# Designing an antibody Fv against a Paenibacillus HPr protein

A histidine, with a ring that can both lie against other side chains and form hydrogen bonds, is the most distinctive residue at the site explored here. It sits on the first strand of the target, an HPr family phosphocarrier protein from Paenibacillus. All structures and binding effects below are computed, and none is an experimental measurement.

Target sequence: MRVHEFAVKEQLSREQLVHISTEASRFSSTITITYSIGESEHRIDVKSLLGMMLMIVVPGSTIRMTAAGEDDLEALEYLIPMLEGSGQYLTTD

Starting binder: VH: QVQLVQSGAEVKKPGASVKVSCKASGYTFDYSDFSWVRQAPGQGIEWMGWIDGGGGTTNYAQKVQGRVTMTTDRSTSTAYMDLRSLRSDDTAVYYCARSGFPSGKSLSSYSYMDVWGQGTTVTVSS VL: DVVMTQSPLSLPVTLGQPASISCRSSQSLLRPFGIIYLNWFQQRPGQSPRRLIYKGSKRASGVPDRFSGSGSGTDFTLKISRVEAEDVGFYYCMQSLGKTYTFGGGTKVEIK

Predicted complex (target, then binder):
């Protein structure tokens, strides 16, 4: 199981969230995002399009991504740049 | 500047324990995994295990499973490796090494052991 | 566990000449999304190891361009195009594919 926290740099569009969920579904690992609003902790399955669409995260917010499975680190390395909103690292591997 | 500073040299007798510390500075501790490796005199590098700085998940090499405990203290940004039931063939230089996503950058690449401590000599002699 | 076999164990070289170090893994280090889980490290005499190459062929920051990595799957090569005196030391490959990491046995590079 791999766990990393990072800041979301840009607001994610609906299209970006759909793309992230679709790409996440290509991994065998379980992939979840955890974030807090006040004292409430929210947990989202990254493979769930509906879960991703309901995520409330603004630029500069810190989120925690957890991946568990055989390809867990590969999943984090592939998906984190998409959630950070950079885009430039999605094409250079 | 990212640094890993290890505790000083140790001399131990067989059957004792040793706990080596590795203090991290210059980056976010929780985004890092900390590997411990050792190098016996005149020998190659042997990986002992790693610990996740954020969640405390550990994975140990089979050769040291049951004798090693790796822990972290997030408040001091310090990783620890405790090796018990020491034997003479545990005599080595012990290194910590950081793996993780670079702090403050968009992350296309996880870095494996990109920062190393200075090493801690542990001598086990009767 | 993934076994890493490194050759040669000792590599005497002439200054200014090329050097080549081989590393073989017991299983493929190439994953479906194109990531290669092979790293190279240098250890100069009396120093901690430092990273040279990651993802099979990418140079770490500050590593001279005379160092190059190549290979995919199970067979990997570290090359030094023109050996310099500061290149003396030990070189290790390391696989980072799974939950446990494995180093090769090391190659000693020395000036003959």
């Amino acid at each position: 199981m791999r766990v990393h926290e990072f800041a979301v740099k840009e607001q994610l569009s609906r299209e970006q969230l759909v793309h992230i969920s679709t790409e996440a579904s290509r991994f065998s690992s379980t992939i979840t995002i955890t974030y807090s609003i006040g004292e409430s902790e929210h947990r989202i399955d990254v493979k769930s399009l509906l879960g991703m669409m309901l995520m409330i995260v603004v630029p500069g917010s810190t989120i925690r991504m957890t991946a568990a499975g055989e390809d867990d680190l590969e999943a984090l390395e592939y998906l984190i740049p998409m959630l950070e909103g950079s885009g430039q690292y999605l094409t250079t591997d | 500047q990212v640094q890993l500073v290890q505790s000083g040299a140790e001399v131990k007798k067989p059957g004792a324990s040793v706990k080596v510390s590795c203090k991290a500075s210059g980056y976010t501790f929780d985004y890092s995994d900390f590997s411990w490796v050792r190098q016996a005199p005149g020998q190659g590098i042997e990986w002992m295990g790693w610990i996740d700085g954020g969640g405390g998940t550990t994975n140990y090499a089979q050769k040291v499973q049951g004798r090693v405990t790796m822990t972290t203290d997030r408040s001091t940004s310090t990783a620890y490796m405790d090796l018990r039931s020491l034997r003479s063939d545990d005599t080595a230089v012990y290194y910590c090494a950081r793996s993780g996503f670079p702090s403050g950058k968009s992350l296309s690449s996880y870095s494996y052991m990109d920062v190393w401590g200075q090493g801690t000599t542990v001598t086990v002699s009767s | 566990d993934v076994v890493m076999t490194q050759s040669p164990l000792s590599l005497p070289v002439t200054l200014g000449q090329p050097a080549s170090i081989s590393c073989r893994s017991s299983q493929s280090l190439l994953r479906p999304f194109g990531i290669i889980y092979l790293n190279w490290f240098q250890q100069r005499p009396g120093q901690s190891p430092r990273r040279l190459i990651y993802k099979g062929s990418k140079r770490a920051s500050g590593v001279p361009d005379r160092f190059s990595g190549s290979g995919s799957g199970t067979d990997f090569t570290l090359k030094i195009s023109r050996v310099e005196a500061e290149d003396v030391g030990f070189y290790y490959c390391m696989q980072s594919l799974g939950k446990t990491y494995t180093f090769g046995g090391g190659t000693k590079v020395e000036i003959k």

Binder residues are marked HC (heavy chain) or LC (light chain) and numbered sequentially along each chain. Residues without either mark belong to the target. Each trial makes one mutation in the reference, the best design so far. The first reference is the starting binder, which has no reliable modelled position on the target.

## Trial 1. HC p.Leu107Val

What happens when a leucine in CDR-H3 shortens to valine?

Prediction: binding is improved, and this variant becomes the reference. The binder now has a credible placement, yet HC Val107 makes no consistent contact with the target. Contacts therefore do not explain the gain, although the shorter, beta-branched side chain may influence the shape of the loop.

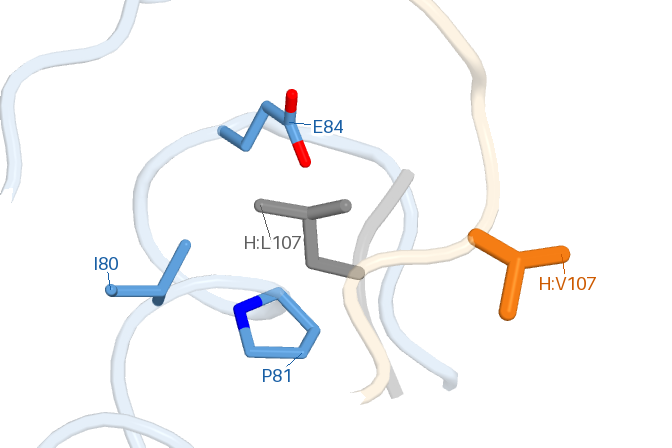
HC p.Leu107Val with target Ile80, Pro81 and Glu84, showing the old side chain in gray, the new one in orange and the target's residues in blue. The close-ups each come from a single predicted structure, whose polar contacts are dashed; the text counts only contacts that most of the models share.

## Trial 2. HC p.Phe101Tyr

How does the design respond to a hydroxyl on this CDR-H3 ring?

Prediction: the variant binds more weakly. HC Phe101 nestles against His4, Leu73, Leu76, Glu77 and Ile80, a largely nonpolar patch where strand meets helix. With tyrosine, the binder cannot be placed reliably. The hydroxyl may crowd the patch or be buried without a partner.

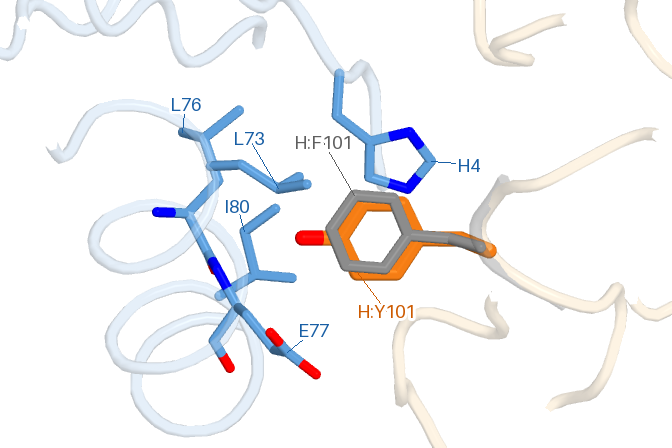
HC p.Phe101Tyr with target His4, Leu73, Leu76, Glu77 and Ile80.

## Trial 3. LC p.Tyr37His

What follows from swapping one polar ring for another in CDR-L1?

Prediction: affinity decreases. LC Tyr37 only grazes Glu74 and Glu77, but histidine leaves the docking uncertain. Such light contact hardly accounts for the loss. Tyrosine's longer reach toward the acidic helix, or its support of neighboring loops, may matter.

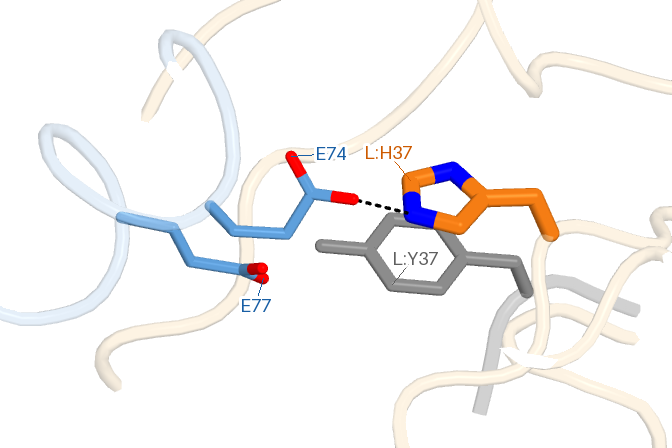
LC p.Tyr37His with target Glu74 and Glu77.

## Trial 4. LC p.Arg31Ile

What if a charged CDR-L1 residue becomes hydrophobic?

Prediction: the modelled interface deteriorates. LC Arg31 lies along Glu74 and forms a salt bridge with it. Isoleucine offers that carboxylate neither charge nor hydrogen bonds, which plausibly explains why no dependable binding mode remains.

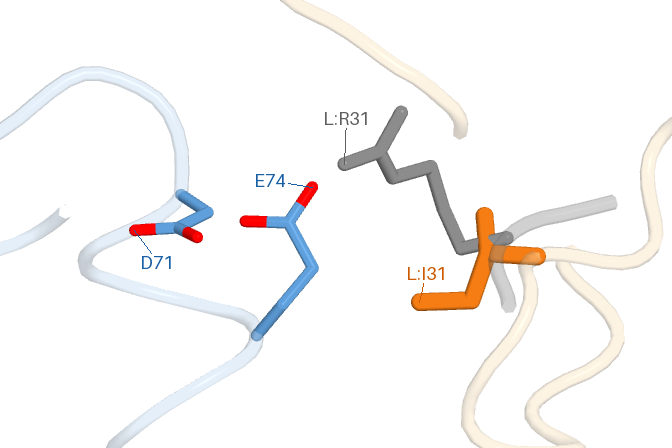
LC p.Arg31Ile with target Asp71 and Glu74.

## Trial 5. HC p.Asp33Glu

Does the length of this acidic CDR-H1 side chain matter?

Prediction: binding is essentially unchanged, so the reference keeps aspartate. Both acids form a salt bridge with Arg2. The flexible arginine can presumably accommodate a partner that is a methylene longer.

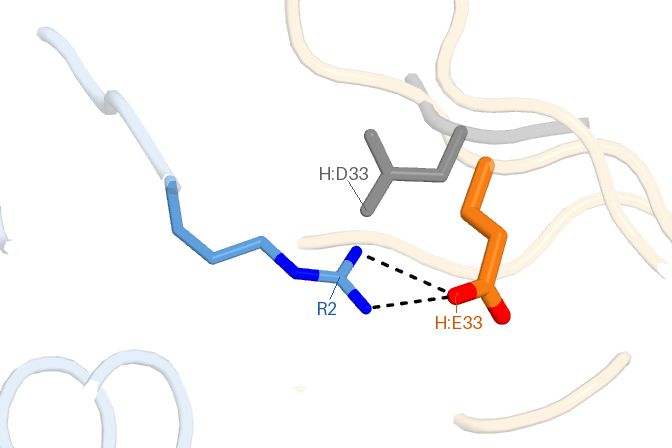
HC p.Asp33Glu with target Arg2.

## Trial 6. HC p.Tyr110Phe

What is the effect of removing a hydroxyl from this CDR-H3 ring?

Prediction: affinity stays about level, and tyrosine is retained. Phenylalanine rests against Leu73 and Glu77 just as HC Tyr110 does. In this reference, the hydroxyl appears to add little to what the ring provides.

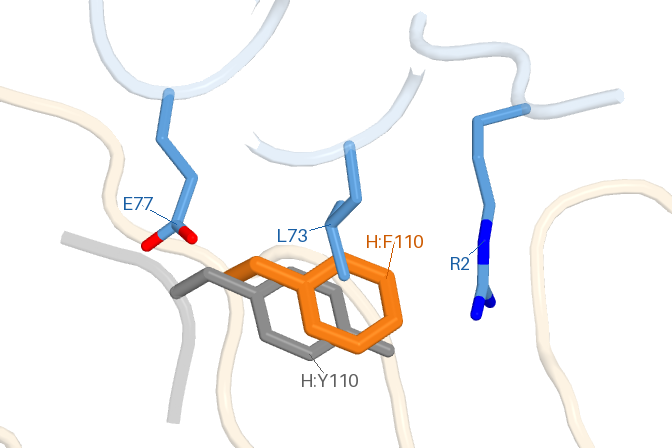
HC p.Tyr110Phe with target Arg2, Leu73 and Glu77.

## Trial 7. HC p.Tyr112Gly

How does CDR-H3 fare when a nearby tyrosine loses its whole side chain?

Prediction: binding is reduced. HC Tyr112 helps cover Leu73, whereas the glycine variant finds no convincing placement. Glycine removes that nonpolar surface and may also loosen the loop, and this trial cannot separate the two effects.

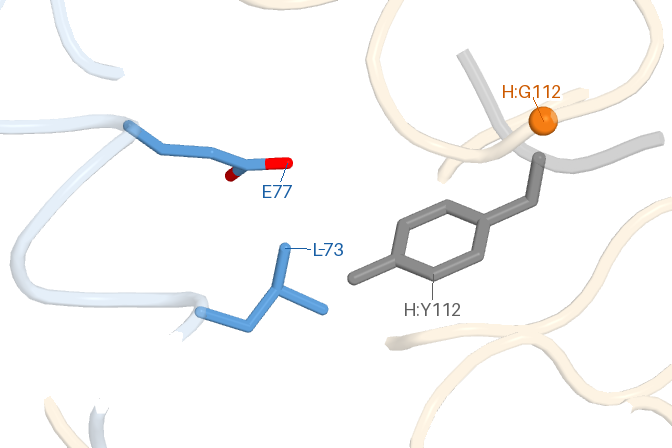
HC p.Tyr112Gly with target Leu73 and Glu77.

## Trial 8. HC p.Phe101Leu

What does an aliphatic side chain do in place of this CDR-H3 ring?

Prediction: the binder holds the target more weakly. The fit of HC Phe101 among His4, Leu73, Leu76, Glu77 and Ile80 gives way to an unresolved arrangement. Since tyrosine also loses ground, the patch seems to favor phenylalanine's particular size and flat, nonpolar shape.

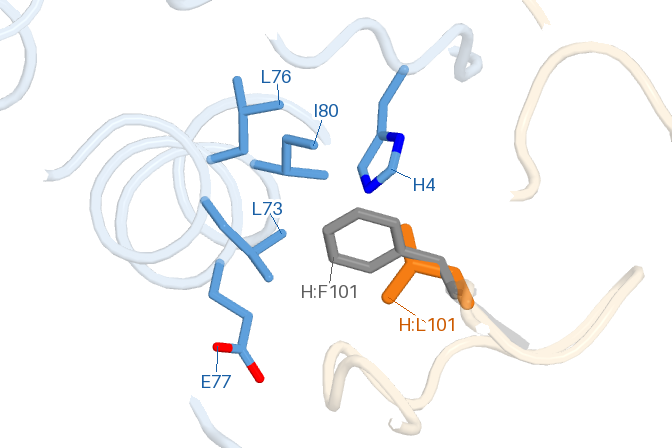
HC p.Phe101Leu with target His4, Leu73, Leu76, Glu77 and Ile80.

## Trial 9. HC p.Tyr110Val

What happens if this CDR-H3 tyrosine becomes small and branched?

Prediction: affinity decreases sharply. HC Tyr110 spans Leu73 and Glu77, and with valine the complex has no trustworthy geometry. Phenylalanine is tolerated here, so valine probably lacks the reach and broad face of a ring.

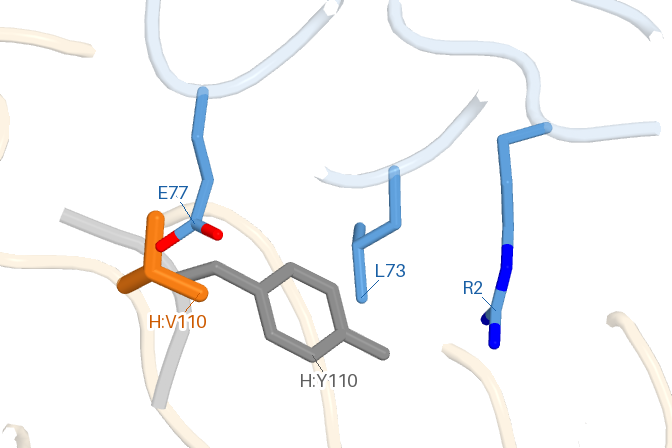
HC p.Tyr110Val with target Arg2, Leu73 and Glu77.

## Trial 10. LC p.Pro32Ala

What comes of replacing a CDR-L1 proline with alanine?

Prediction: the modelled interface deteriorates. LC Pro32 merely brushes Glu74, yet alanine leaves the binder's position in doubt. That contact explains little. Proline restricts the backbone and may help aim its neighbor, LC Arg31, at the target.

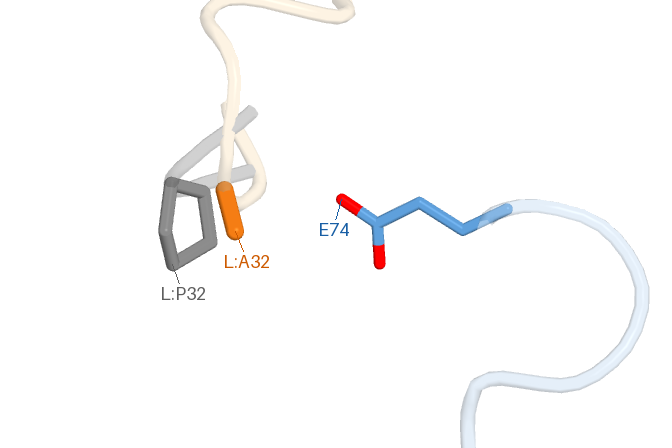
LC p.Pro32Ala with target Glu74.

## Trial 11. HC p.Tyr110Asn

How does a small polar amide compare with this CDR-H3 tyrosine?

Prediction: binding is reduced. The contact of HC Tyr110 with Leu73 and Glu77 is replaced by no well-defined interface. Asparagine can form hydrogen bonds but offers little to a leucine, again suggesting that the ring is what counts.

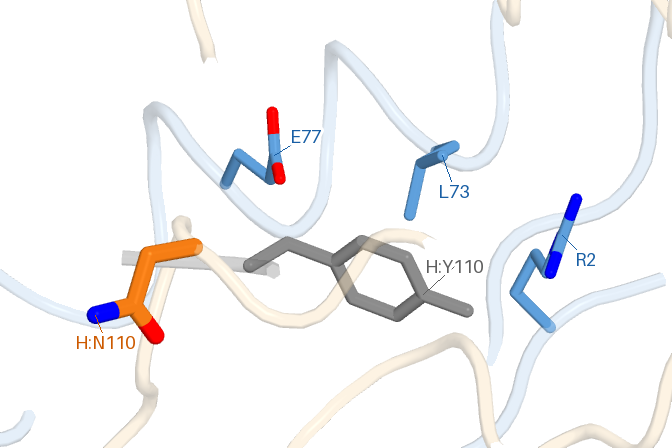
HC p.Tyr110Asn with target Arg2, Leu73 and Glu77.

## Trial 12. HC p.Asp52Leu

What if a CDR-H2 acid becomes a nonpolar residue of similar size?

Prediction: the variant binds more tightly and becomes the reference. HC Asp52 lies against Arg2 without forming a salt bridge, while HC Leu52 just skims Met1. The binder shifts on the target, and LC Tyr37 gains a hydrogen bond to Glu77. The benefit may come from this repositioning, or from no longer burying an unpaired charge, more than from leucine's own contact.

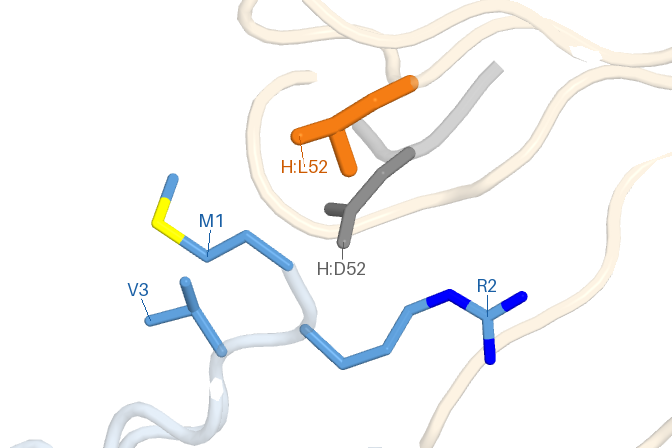
HC p.Asp52Leu with target Met1, Arg2 and Val3.

## Trial 13. HC p.Ser108Tyr

What does a large aromatic residue do in place of a CDR-H3 serine?

Prediction: binding is greatly reduced. HC Ser108 sits against His4 and hydrogen bonds to both His4 and Glu84, with a further backbone hydrogen bond to Glu84. The tyrosine variant cannot be docked with confidence. Its hydroxyl lies much farther from the backbone, and its ring probably disrupts this compact network.

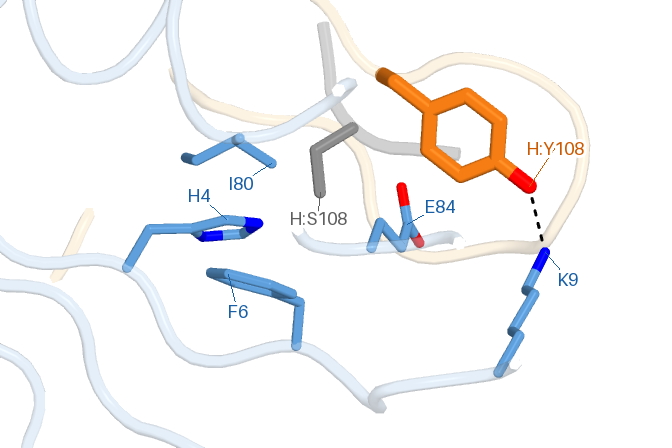
HC p.Ser108Tyr with target His4, Phe6, Lys9, Ile80 and Glu84.

## Trial 14. HC p.Tyr31Ser

And what does the opposite exchange do in CDR-H1?

Prediction: affinity falls steeply. HC Tyr31 lies across Val3 and Glu5 and hydrogen bonds to Glu5 and Arg64, all on the target's strands. Serine makes no lasting contact. It keeps a hydroxyl but is evidently too short to reach these partners.

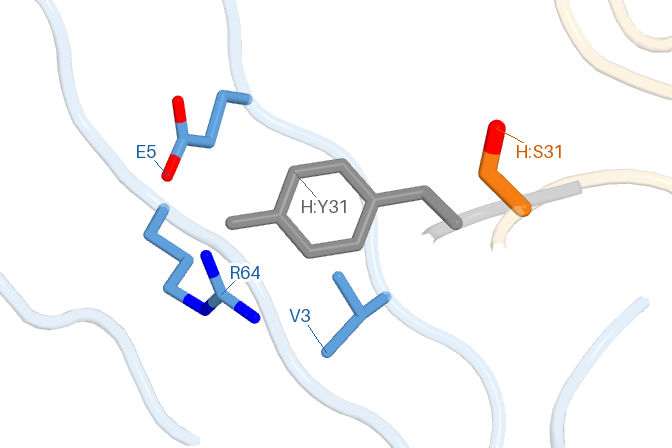
HC p.Tyr31Ser with target Val3, Glu5 and Arg64.

## Trial 15. LC p.Arg31His

How does histidine compare with arginine at this CDR-L1 position?

Prediction: the variant binds far more weakly. LC Arg31 has close contact and a salt bridge with Glu74, while histidine yields no secure placement. Histidine is shorter and mostly uncharged at neutral pH. Taken with isoleucine, this suggests that Glu74 favors a long, positively charged partner.

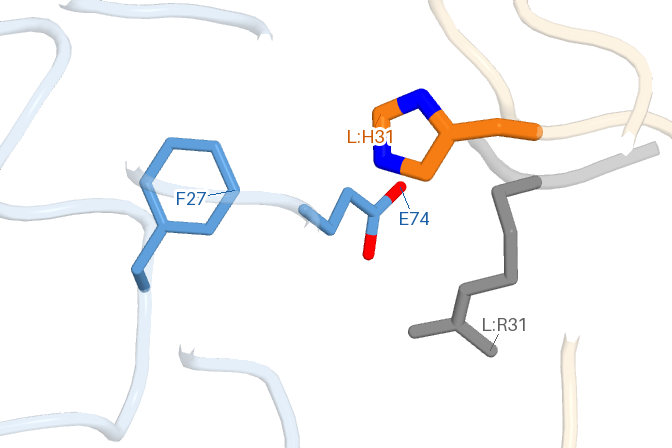
LC p.Arg31His, laid onto the earlier design's pose, with target Phe27 and Glu74.

## Trial 16. HC p.Tyr110Asn

What does this CDR-H3 mutation do now that the reference carries HC Leu52?

Prediction: the modelled interface deteriorates severely. HC Tyr110 still leans on Leu73 and Glu77 in the reference, and asparagine again leaves the binding mode undefined. The preference for a ring seems to survive the binder's shift, and the improved reference may simply have more to lose.

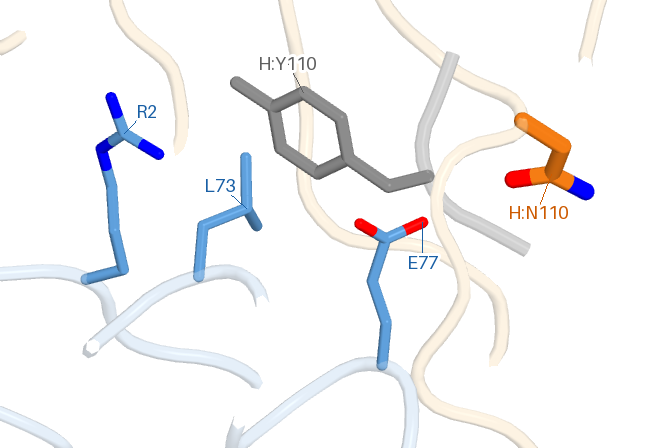
HC p.Tyr110Asn, laid onto the earlier design's pose, with target Arg2, Leu73 and Glu77.

## Trial 17. HC p.Thr57Asp

What follows from adding a negative charge in CDR-H2?

Prediction: affinity increases, making this variant the reference. Threonine and aspartate both make only glancing contact with Met1, so the local contact does not explain the gain. Elsewhere, HC Leu52 settles against Arg2, HC Tyr112 gains a hydrogen bond to Glu77, and LC Lys99 meets Leu73, while LC Lys55 loses its salt bridge with Glu77. The net benefit probably comes from these distributed adjustments.

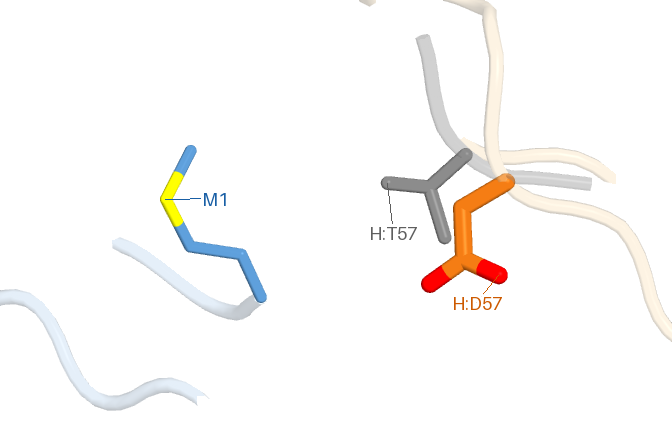
HC p.Thr57Asp with target Met1.

## The overall best design

The best design carries HC p.Leu107Val, HC p.Asp52Leu and HC p.Thr57Asp. It is predicted to bind far more tightly than the starting binder, although confidence in its modelled interface is only moderate.

Final binder: VH: QVQLVQSGAEVKKPGASVKVSCKASGYTFDYSDFSWVRQAPGQGIEWMGWILGGGGDTNYAQKVQGRVTMTTDRSTSTAYMDLRSLRSDDTAVYYCARSGFPSGKSVSSYSYMDVWGQGTTVTVSS VL: DVVMTQSPLSLPVTLGQPASISCRSSQSLLRPFGIIYLNWFQQRPGQSPRRLIYKGSKRASGVPDRFSGSGSGTDFTLKISRVEAEDVGFYYCMQSLGKTYTFGGGTKVEIK

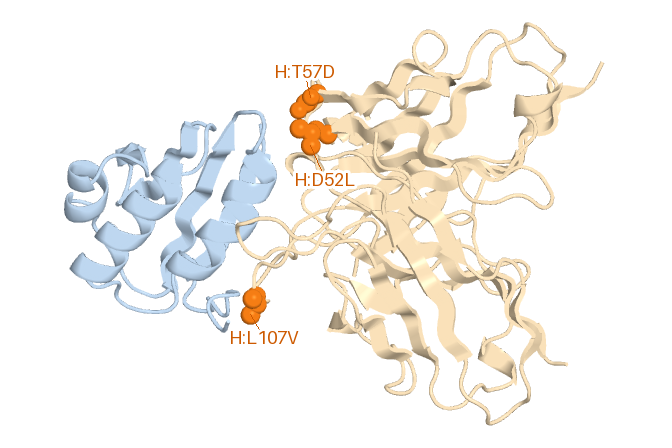
The whole final complex, with the target in pale blue, the binder in pale orange and side chains that differ from the start as orange spheres.

## What this target wants from a binder

The predictions favor aromatic cover for the helix around Leu73. Phenylalanine is preferred at HC 101, between His4 and the helix's nonpolar residues. HC 110 needs a ring, with tyrosine and phenylalanine comparable when tested, although tyrosine hydrogen bonds to Arg2 in the final model. HC Tyr112 adds contact with Leu73 and a hydrogen bond to Glu77.

Around this core, the models favor polar partners of suitable reach: a small serine at HC 108 for His4 and Glu84, a long tyrosine at HC 31 for Val3 and Glu5, and either acid at HC 33 for Arg2. On the light chain, they favor LC Arg31 for Glu74, LC Pro32 beside it, and LC Tyr37 for Glu77.

Other contacts are untested. LC Phe33 lies against Arg26, Phe27, Glu74 and Tyr78, and LC Ile35 against Glu77. LC Lys99 forms a salt bridge with Asp72 but sits near the like charge of Arg2.

The predicted gains come from positions with little or no direct contact when mutated, so the margins deserve exploring. The predictions argue against shrinking the interface rings, adding a hydroxyl at HC 101, crowding HC 108 or removing the positive charge that faces Glu74.